# Side-chain preferences of a minibinder against a bacterial DUF695 protein

The target, a bacterial DUF695 domain-containing protein, poses a problem of mixed chemistry. Its strands and loops place acidic groups beside nonpolar surfaces, so a binder must cover the latter without stranding charges away from water. The starting design is a helical minibinder of 63 residues.

Target sequence: MSDDQNTIYTFDYFINSWQDASQEMKDIFIELKEYLEQMEGVSFDFKGRAGISYSLRAKHDNQKDRELFAMIDVIDDDPENRWLSICFYGDLITDPDDVGDLVPEGLLGEDAHCFDLYEPDAGEVSYLKERLKEACINASK

Starting design: METLEERMEKLIERLEKFLKQSNSPKVKEFASKVFKKFEEGKYSEKDYRKHRYYVDRIEESLQ

Backbone model:
């Protein structure tokens, strides 16, 4: 077993290291991962870049060409003021309230449709969960 | 010591470099929106951090 399999940037390690500031964002980050865990066929890859972002990437077993269907990032350029950015491929979701941003080529070389959560608003979290479920279903096909 | 305005100026310079390297209409449209916010002077710390993150994402995809 190599030391790389025990890297310090696991999801659990990051969550345990996240103390004090932005705890409501931490709680939501955990909530979104738990929501995805309830879906059949979903697995995760986690990439930690301290001072930049912590990236949780969800993939469905049925995906053949893409490495993820959703990317949930904790923005860490100011650890005292973290927020969440959730990005999707546009063909996997709808945005009925038109609140997403297009980030050209920003999701592993394809266009990203990103939703930013700055405040712990339950309505916004519910909207994001709808997008996550929609993306997972479409990715599973 | 770096002001919000100075940070935005640096972000604008990064976007200008992308425009010289890319012919993508979507990159041009994205950059135009950021340039407009900068010209109007109505941007917050959150605006800066969001757009810096998006620019970082675009840069990573071009590597």
């Amino acid at each position: 077993m190599s030391d790389d399999q025990n890297t310090i940037y696991t999801f659990d390690y990051f969550i345990n290291s996240w103390q004090d500031a932005s705890q409501e964002m931490k709680d939501i980050f955990i909530e979104l991962k738990e929501y995805l865990e309830q879906m059949e066929g979903v697995s995760f890859d986690f990439k930690g870049r301290a001072g930049i972002s912590y990236s949780l990437r969800a993939k469905h077993d049925n995906q053949k060409d893409r490495e993820l269907f959703a990317m949930i990032d904790v923005i860490d350029d100011d650890p005292e003021n973290r927020w969440l950015s959730i990005c999707f491929y546009g063909d996997l979701i709808t945005d009925p309230d038109d609140v997403g941003d297009l980030v050209p080529e920003g999701l592993l070389g394809e266009d990203a449709h990103c939703f930013d959560l700055y405040e712990p608003d339950a309505g916004e979290v519910s909207y994001l969960k709808e997008r996550l479920k929609e993306a997972c279903i479409n990715a599973s096909k | 010591m770096e002001t919000l305005e100075e940070r935005m100026e640096k972000l604008i310079e990064r976007l200008e470099k992308f425009l010289k390297q890319s012919n993508s209409p979507k990159v041009k449209e994205f950059a135009s929106k950021v340039f407009k916010k900068f010209e109007e002077g109505k941007y917050s710390e959150k605006d800066y951090r969001k757009h810096r993150y998006y620019v970082d994402r675009i840069e990573e995809s071009l590597q």

All structures and outcomes here come from computed models of the complex, and none is measured. Each candidate is built from and compared with the incumbent, the best design so far. Changes always refer to the binder.

## Helix 3 and its neighbours

The first candidate, p.Phe18Glu + p.Arg52Gln + p.Asp56Tyr, comes out ahead in the prediction. On helix 3, Tyr56 hydrogen-bonds to target Arg49 and rests against target Ile52, where aspartate made no steady contact. Gln52 gives up a salt bridge to target Asp77, and position 18 on helix 1 stays off the interface. No single change can be credited, and all three enter the incumbent.

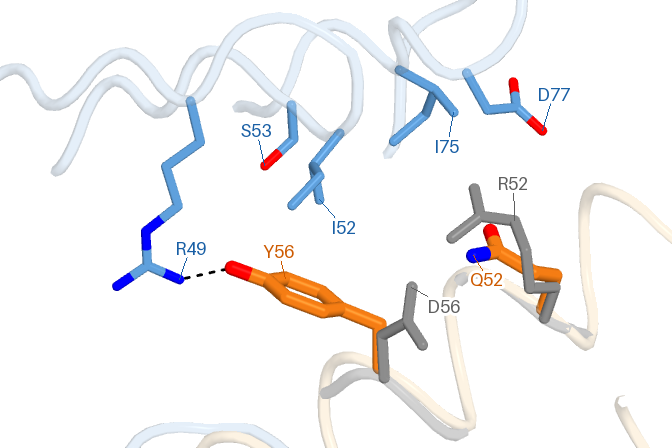
Changes p.Asp56Tyr and p.Arg52Gln near target Arg49, Ile52 and Asp77, with old side chains gray, new ones orange and target residues blue. The close-ups each come from a single predicted structure, whose polar contacts are dashed; the text counts only contacts that most of the models share.

With p.Lys26Arg + p.Arg49Val + p.Arg57Lys, the prediction falls far behind. Arg26 on helix 2 keeps the salt bridge to target Asp111, and Lys57 gains one to target Asp73. Val49, however, loses arginine's salt bridge to target Asp77 and hydrogen bond to the target Asn81 backbone, a plausible cost that this combination cannot isolate.

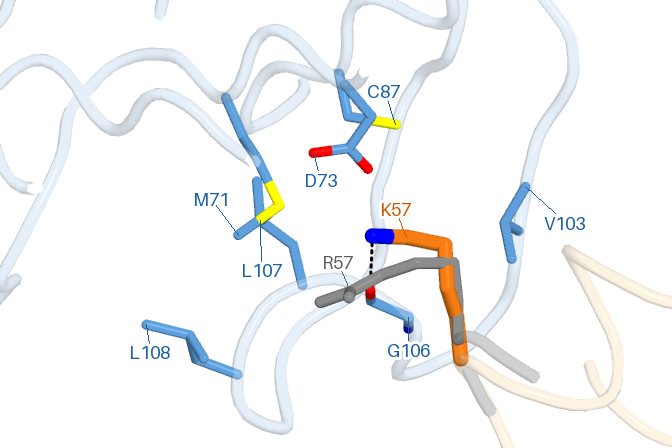
Change p.Arg57Lys among target Met71, Asp73, Cys87 and Gly106.

The candidate p.Phe30Thr + p.Lys46Gln + p.Tyr56Phe also lands far behind. Thr30 on helix 2 still meets target Pro104, though with a much smaller side chain, and Gln46 on helix 3 stays against target Tyr118. Phe56 lacks the hydroxyl that bonded to target Arg49. The cause remains unassigned.

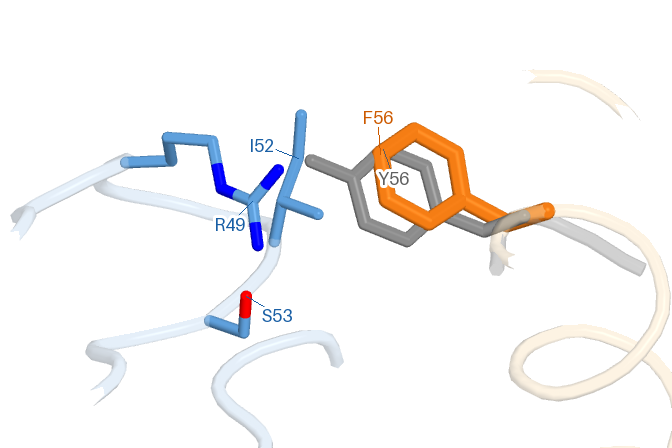
Change p.Tyr56Phe beside target Arg49, Ile52 and Ser53.

On its own, p.Arg57Leu comes out ahead in the prediction and is carried forward. Leucine keeps the contacts with target Met71 and Gly106. It forfeits a hydrogen bond to that glycine's backbone but removes a positive charge close to the target's own Arg57. Relief of repulsion and a better nonpolar match probably outweigh the lost bond.

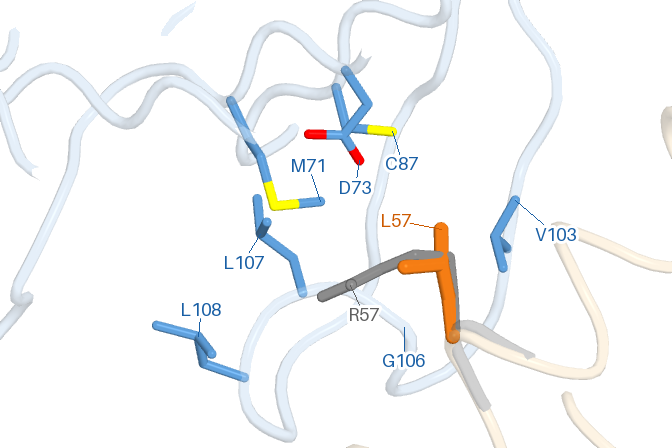
Change p.Arg57Leu near target Met71, Gly106 and Leu108.

## Helix 1 and the interface margin

The change p.Arg7Lys leaves the prediction about level, so the incumbent stays. This helix 1 position keeps its charge and makes no steady target contact with either residue.

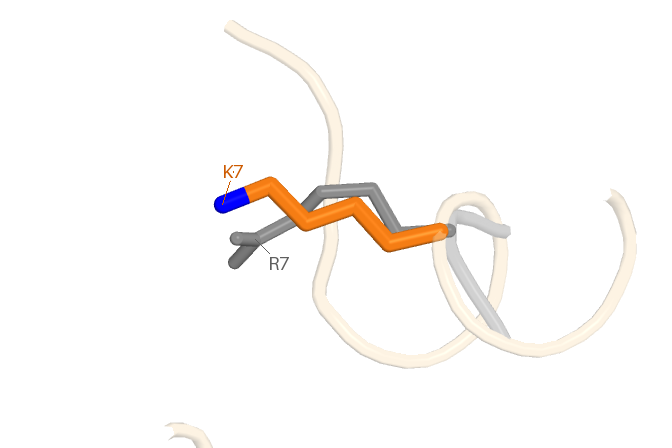
Change p.Arg7Lys, with no target residue near enough to be drawn.

Next, p.Gln52Val comes out behind. Glutamine only grazes target Asp77, and valine has no steady contact at all. So small a loss hardly explains the result, although valine's β-branching may suit the helix less well.

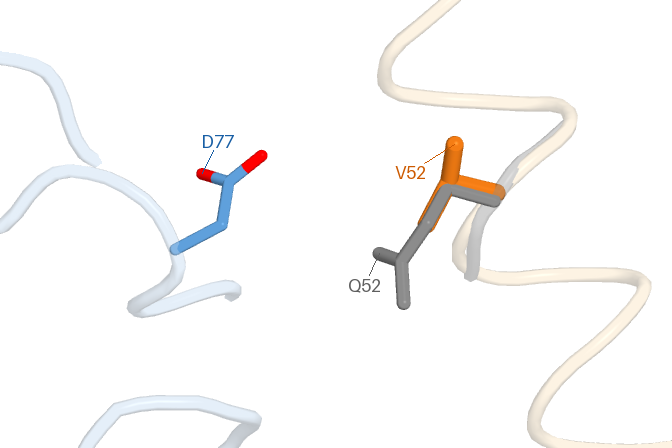
Change p.Gln52Val near target Asp77.

## Contacts with the target's loops

The prediction puts p.Ile58Phe behind the incumbent. Isoleucine on helix 3 fits against target Val103 and Pro104, whereas phenylalanine leaves both for target Glu105. The ring is probably too bulky for the original nonpolar niche.

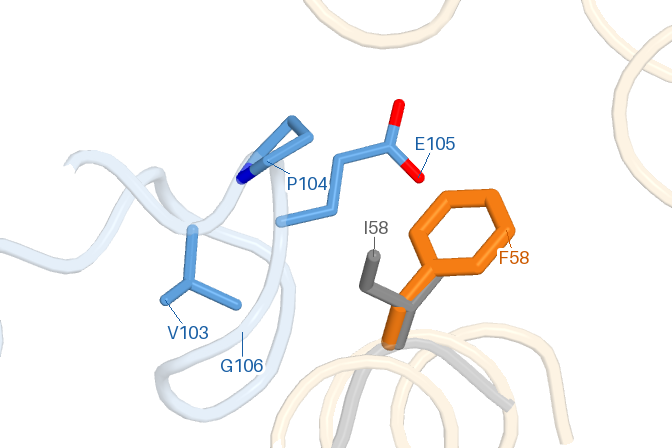
Change p.Ile58Phe beside target Val103, Pro104 and Glu105.

Alone, p.Arg49Val comes out far behind. Valine still touches target Trp83 but can form neither the salt bridge to target Asp77 nor the hydrogen bond to the target Asn81 backbone. Arginine's reach and charge appear important, and their loss could account for the earlier result containing this change.

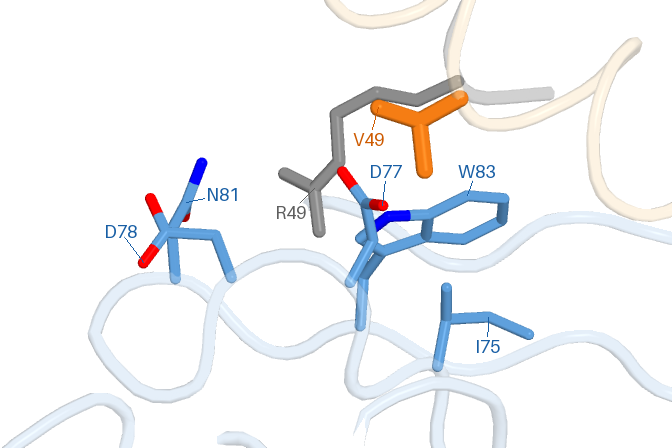
Change p.Arg49Val near target Asp77, Asn81 and Trp83.

The candidate p.Phe30Leu trails by a large margin too. Both residues contact target Pro104, although binder Tyr54 now loses touch with target Cys114. Aromatic faces stack well against proline, which may explain why neither leucine nor the earlier threonine appears to replace phenylalanine.

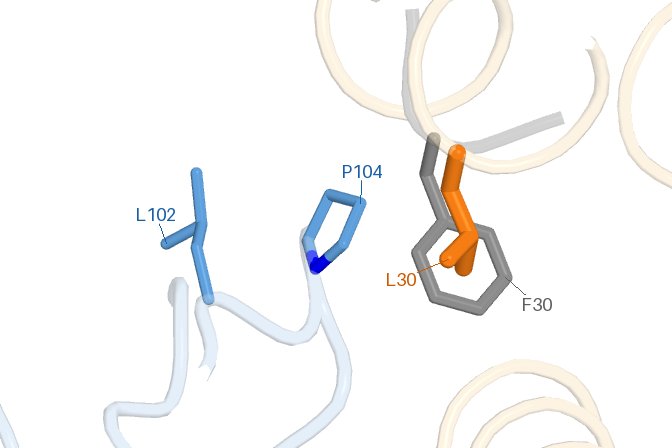
Change p.Phe30Leu beside target Leu102 and Pro104.

With p.Val27Met, the candidate comes out ahead in the prediction and becomes the incumbent. This helix 2 position touches target Pro104 before and after, while binder Lys26 shifts from that proline to target Leu102. The longer, flexible methionine may fit the loop more closely, but the contacts do not establish why.

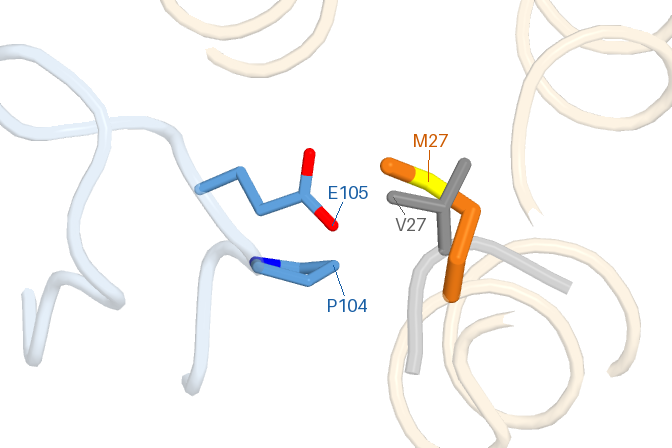
Change p.Val27Met near target Pro104 and Glu105.

## Helix 3 along the target's strands

The combination p.Gln52Arg + p.Tyr56Met + p.Leu57Asn finishes behind. Arg52 restores the salt bridge to target Asp77, but Met56 loses contact with target Arg49, and polar Asn57 loses target Met71. Binder Ser61 also parts from target Leu108. The regained ion pair seems not to offset these losses.

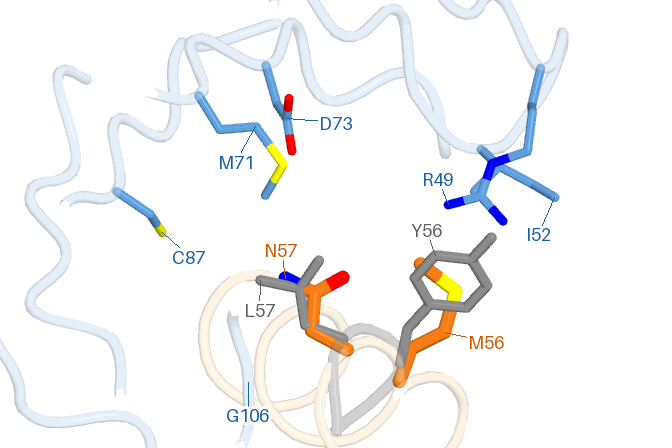
Changes p.Leu57Asn and p.Tyr56Met near target Arg49, Ile52, Met71 and Gly106.

By itself, p.Lys46Gln comes out about even and is not kept. Glutamine lies against target Tyr118 as lysine does, suggesting that this contact needs no charge.

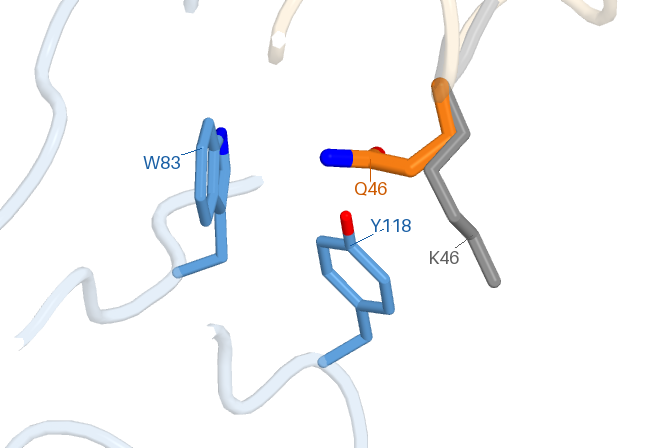
Change p.Lys46Gln beside target Trp83 and Tyr118.

The prediction for p.Lys46Gln + p.Lys50Arg + p.Ile58Phe is far behind. Gln46 adds a backbone hydrogen bond with target Tyr118, and Arg50 forms salt bridges to both target Asp101 and Asp116, where lysine paired only with the first. Phe58 again abandons target Val103 and Pro104, and binder Ser61 loses hydrogen bonds to the backbone of target Leu108 and Gly109. Phe58 probably contributes, but the effect of Arg50 is not isolated.

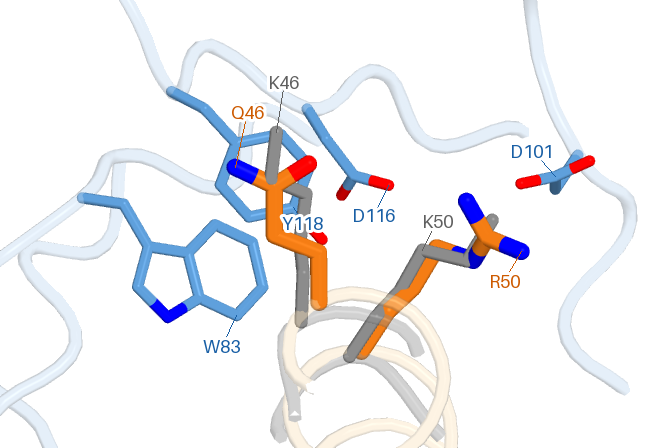
Changes p.Lys50Arg and p.Lys46Gln near target Trp83, Asp101, Asp116 and Tyr118.

The change p.Tyr56Glu roughly ties with the incumbent, which stays. Glutamate still touches target Ile52 but loses the hydrogen bond to target Arg49, while binder Glu60 gains a salt bridge to target Arg57. Tyrosine's bond therefore looks dispensable, at least in this setting.

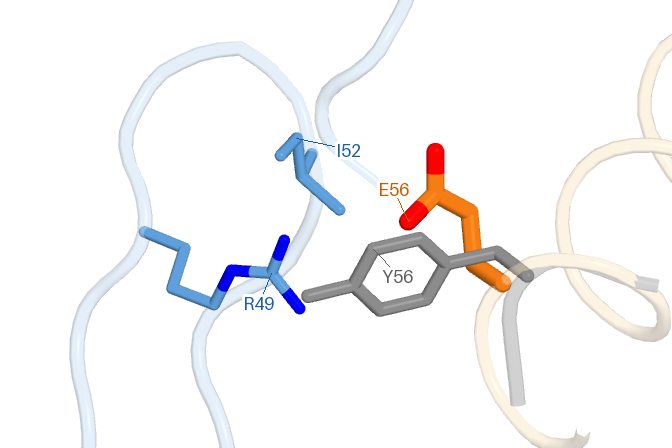
Change p.Tyr56Glu beside target Arg49 and Ile52.

## Around the target's proline loop

The candidate p.Ser22Thr + p.Phe30His + p.Leu62Gln comes out behind in the prediction. Loop position 22 still only brushes target Glu105, and Gln62 on helix 3 hydrogen-bonds to that glutamate where leucine rested against it. His30 remains on target Pro104, but binder Ile58 loses that contact. A smaller, more polar ring may cover proline poorly, though the other changes could share the cost.

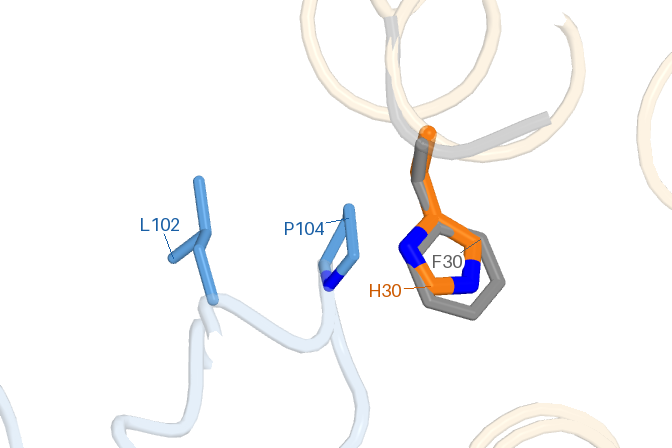
Change p.Phe30His near target Leu102 and Pro104.

## The surface around target Trp83

With p.Tyr53Trp, the prediction is about unchanged, and tyrosine stays. The larger ring on helix 3 reaches target Trp83 and hydrogen-bonds to target Ser85, but gives up bonds to target Arg49, Ser53 and Asp73. Binder Arg49 and Leu57 each lose a contact as well, so gains and losses may cancel.

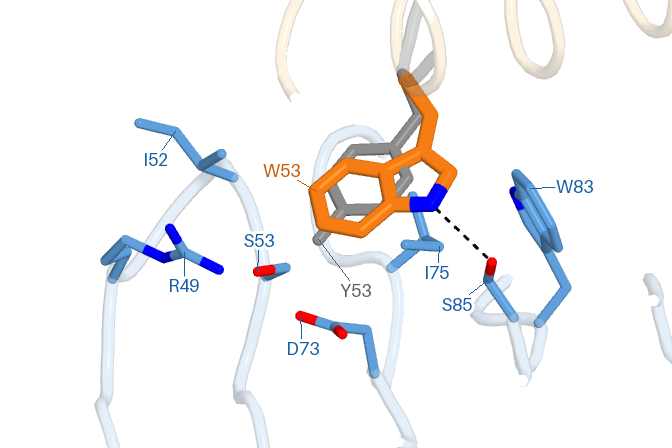
Change p.Tyr53Trp among target Ser53, Asp73, Ile75, Trp83 and Ser85.

The change p.Lys46Leu likewise comes out level and is not adopted. Leucine touches target Trp83 as well as Tyr118, while binder Tyr53 loses contact with target Ser85. Position 46 thus appears to accept charged, polar and nonpolar residues.

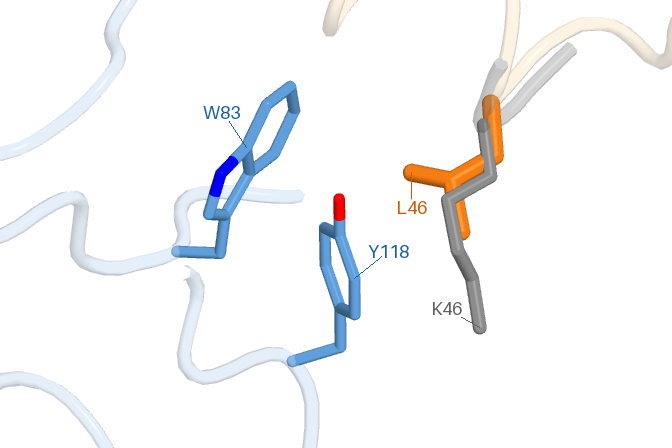
Change p.Lys46Leu beside target Trp83 and Tyr118.

## The whole interface

The best design carries p.Phe18Glu + p.Val27Met + p.Arg52Gln + p.Asp56Tyr + p.Arg57Leu. It comes out far ahead of the start in the prediction, with a confidently modelled interface.

Final design: METLEERMEKLIERLEKELKQSNSPKMKEFASKVFKKFEEGKYSEKDYRKHQYYVYLIEESLQ

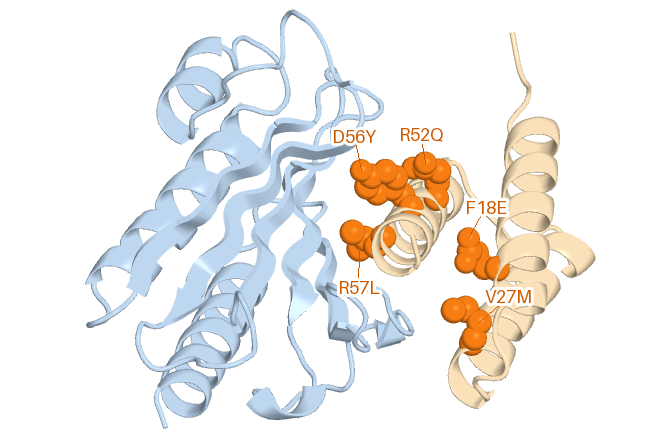
The final complex, with the target pale blue, the binder pale orange and side chains that differ from the start as orange spheres.

The predictions favor nonpolar cover around target Pro104, supplied by binder Phe30, Met27 and Ile58. On helix 3 they favor binder Arg49, which reaches target Asp77 and Asn81, and uncharged Leu57 against target Met71 and Gly106. Binder Tyr53 and Tyr54 combine ring contact with hydrogen bonds to target aspartates, Lys26 and Lys50 form salt bridges, and Ser61 bonds to the target's loop backbone. Of these five, only Tyr53 is changed in isolation, and tryptophan does about as well.

Binder positions 7 and 46 tolerate the single changes tried, and position 56 accepts tyrosine or glutamate. The predictions argue against shrinking binder Phe30, placing phenylalanine at 58, using valine at 49 or 52, and returning arginine to 57. Extra salt bridges alone do not ensure stronger predicted binding, particularly when close nonpolar fit is lost alongside them.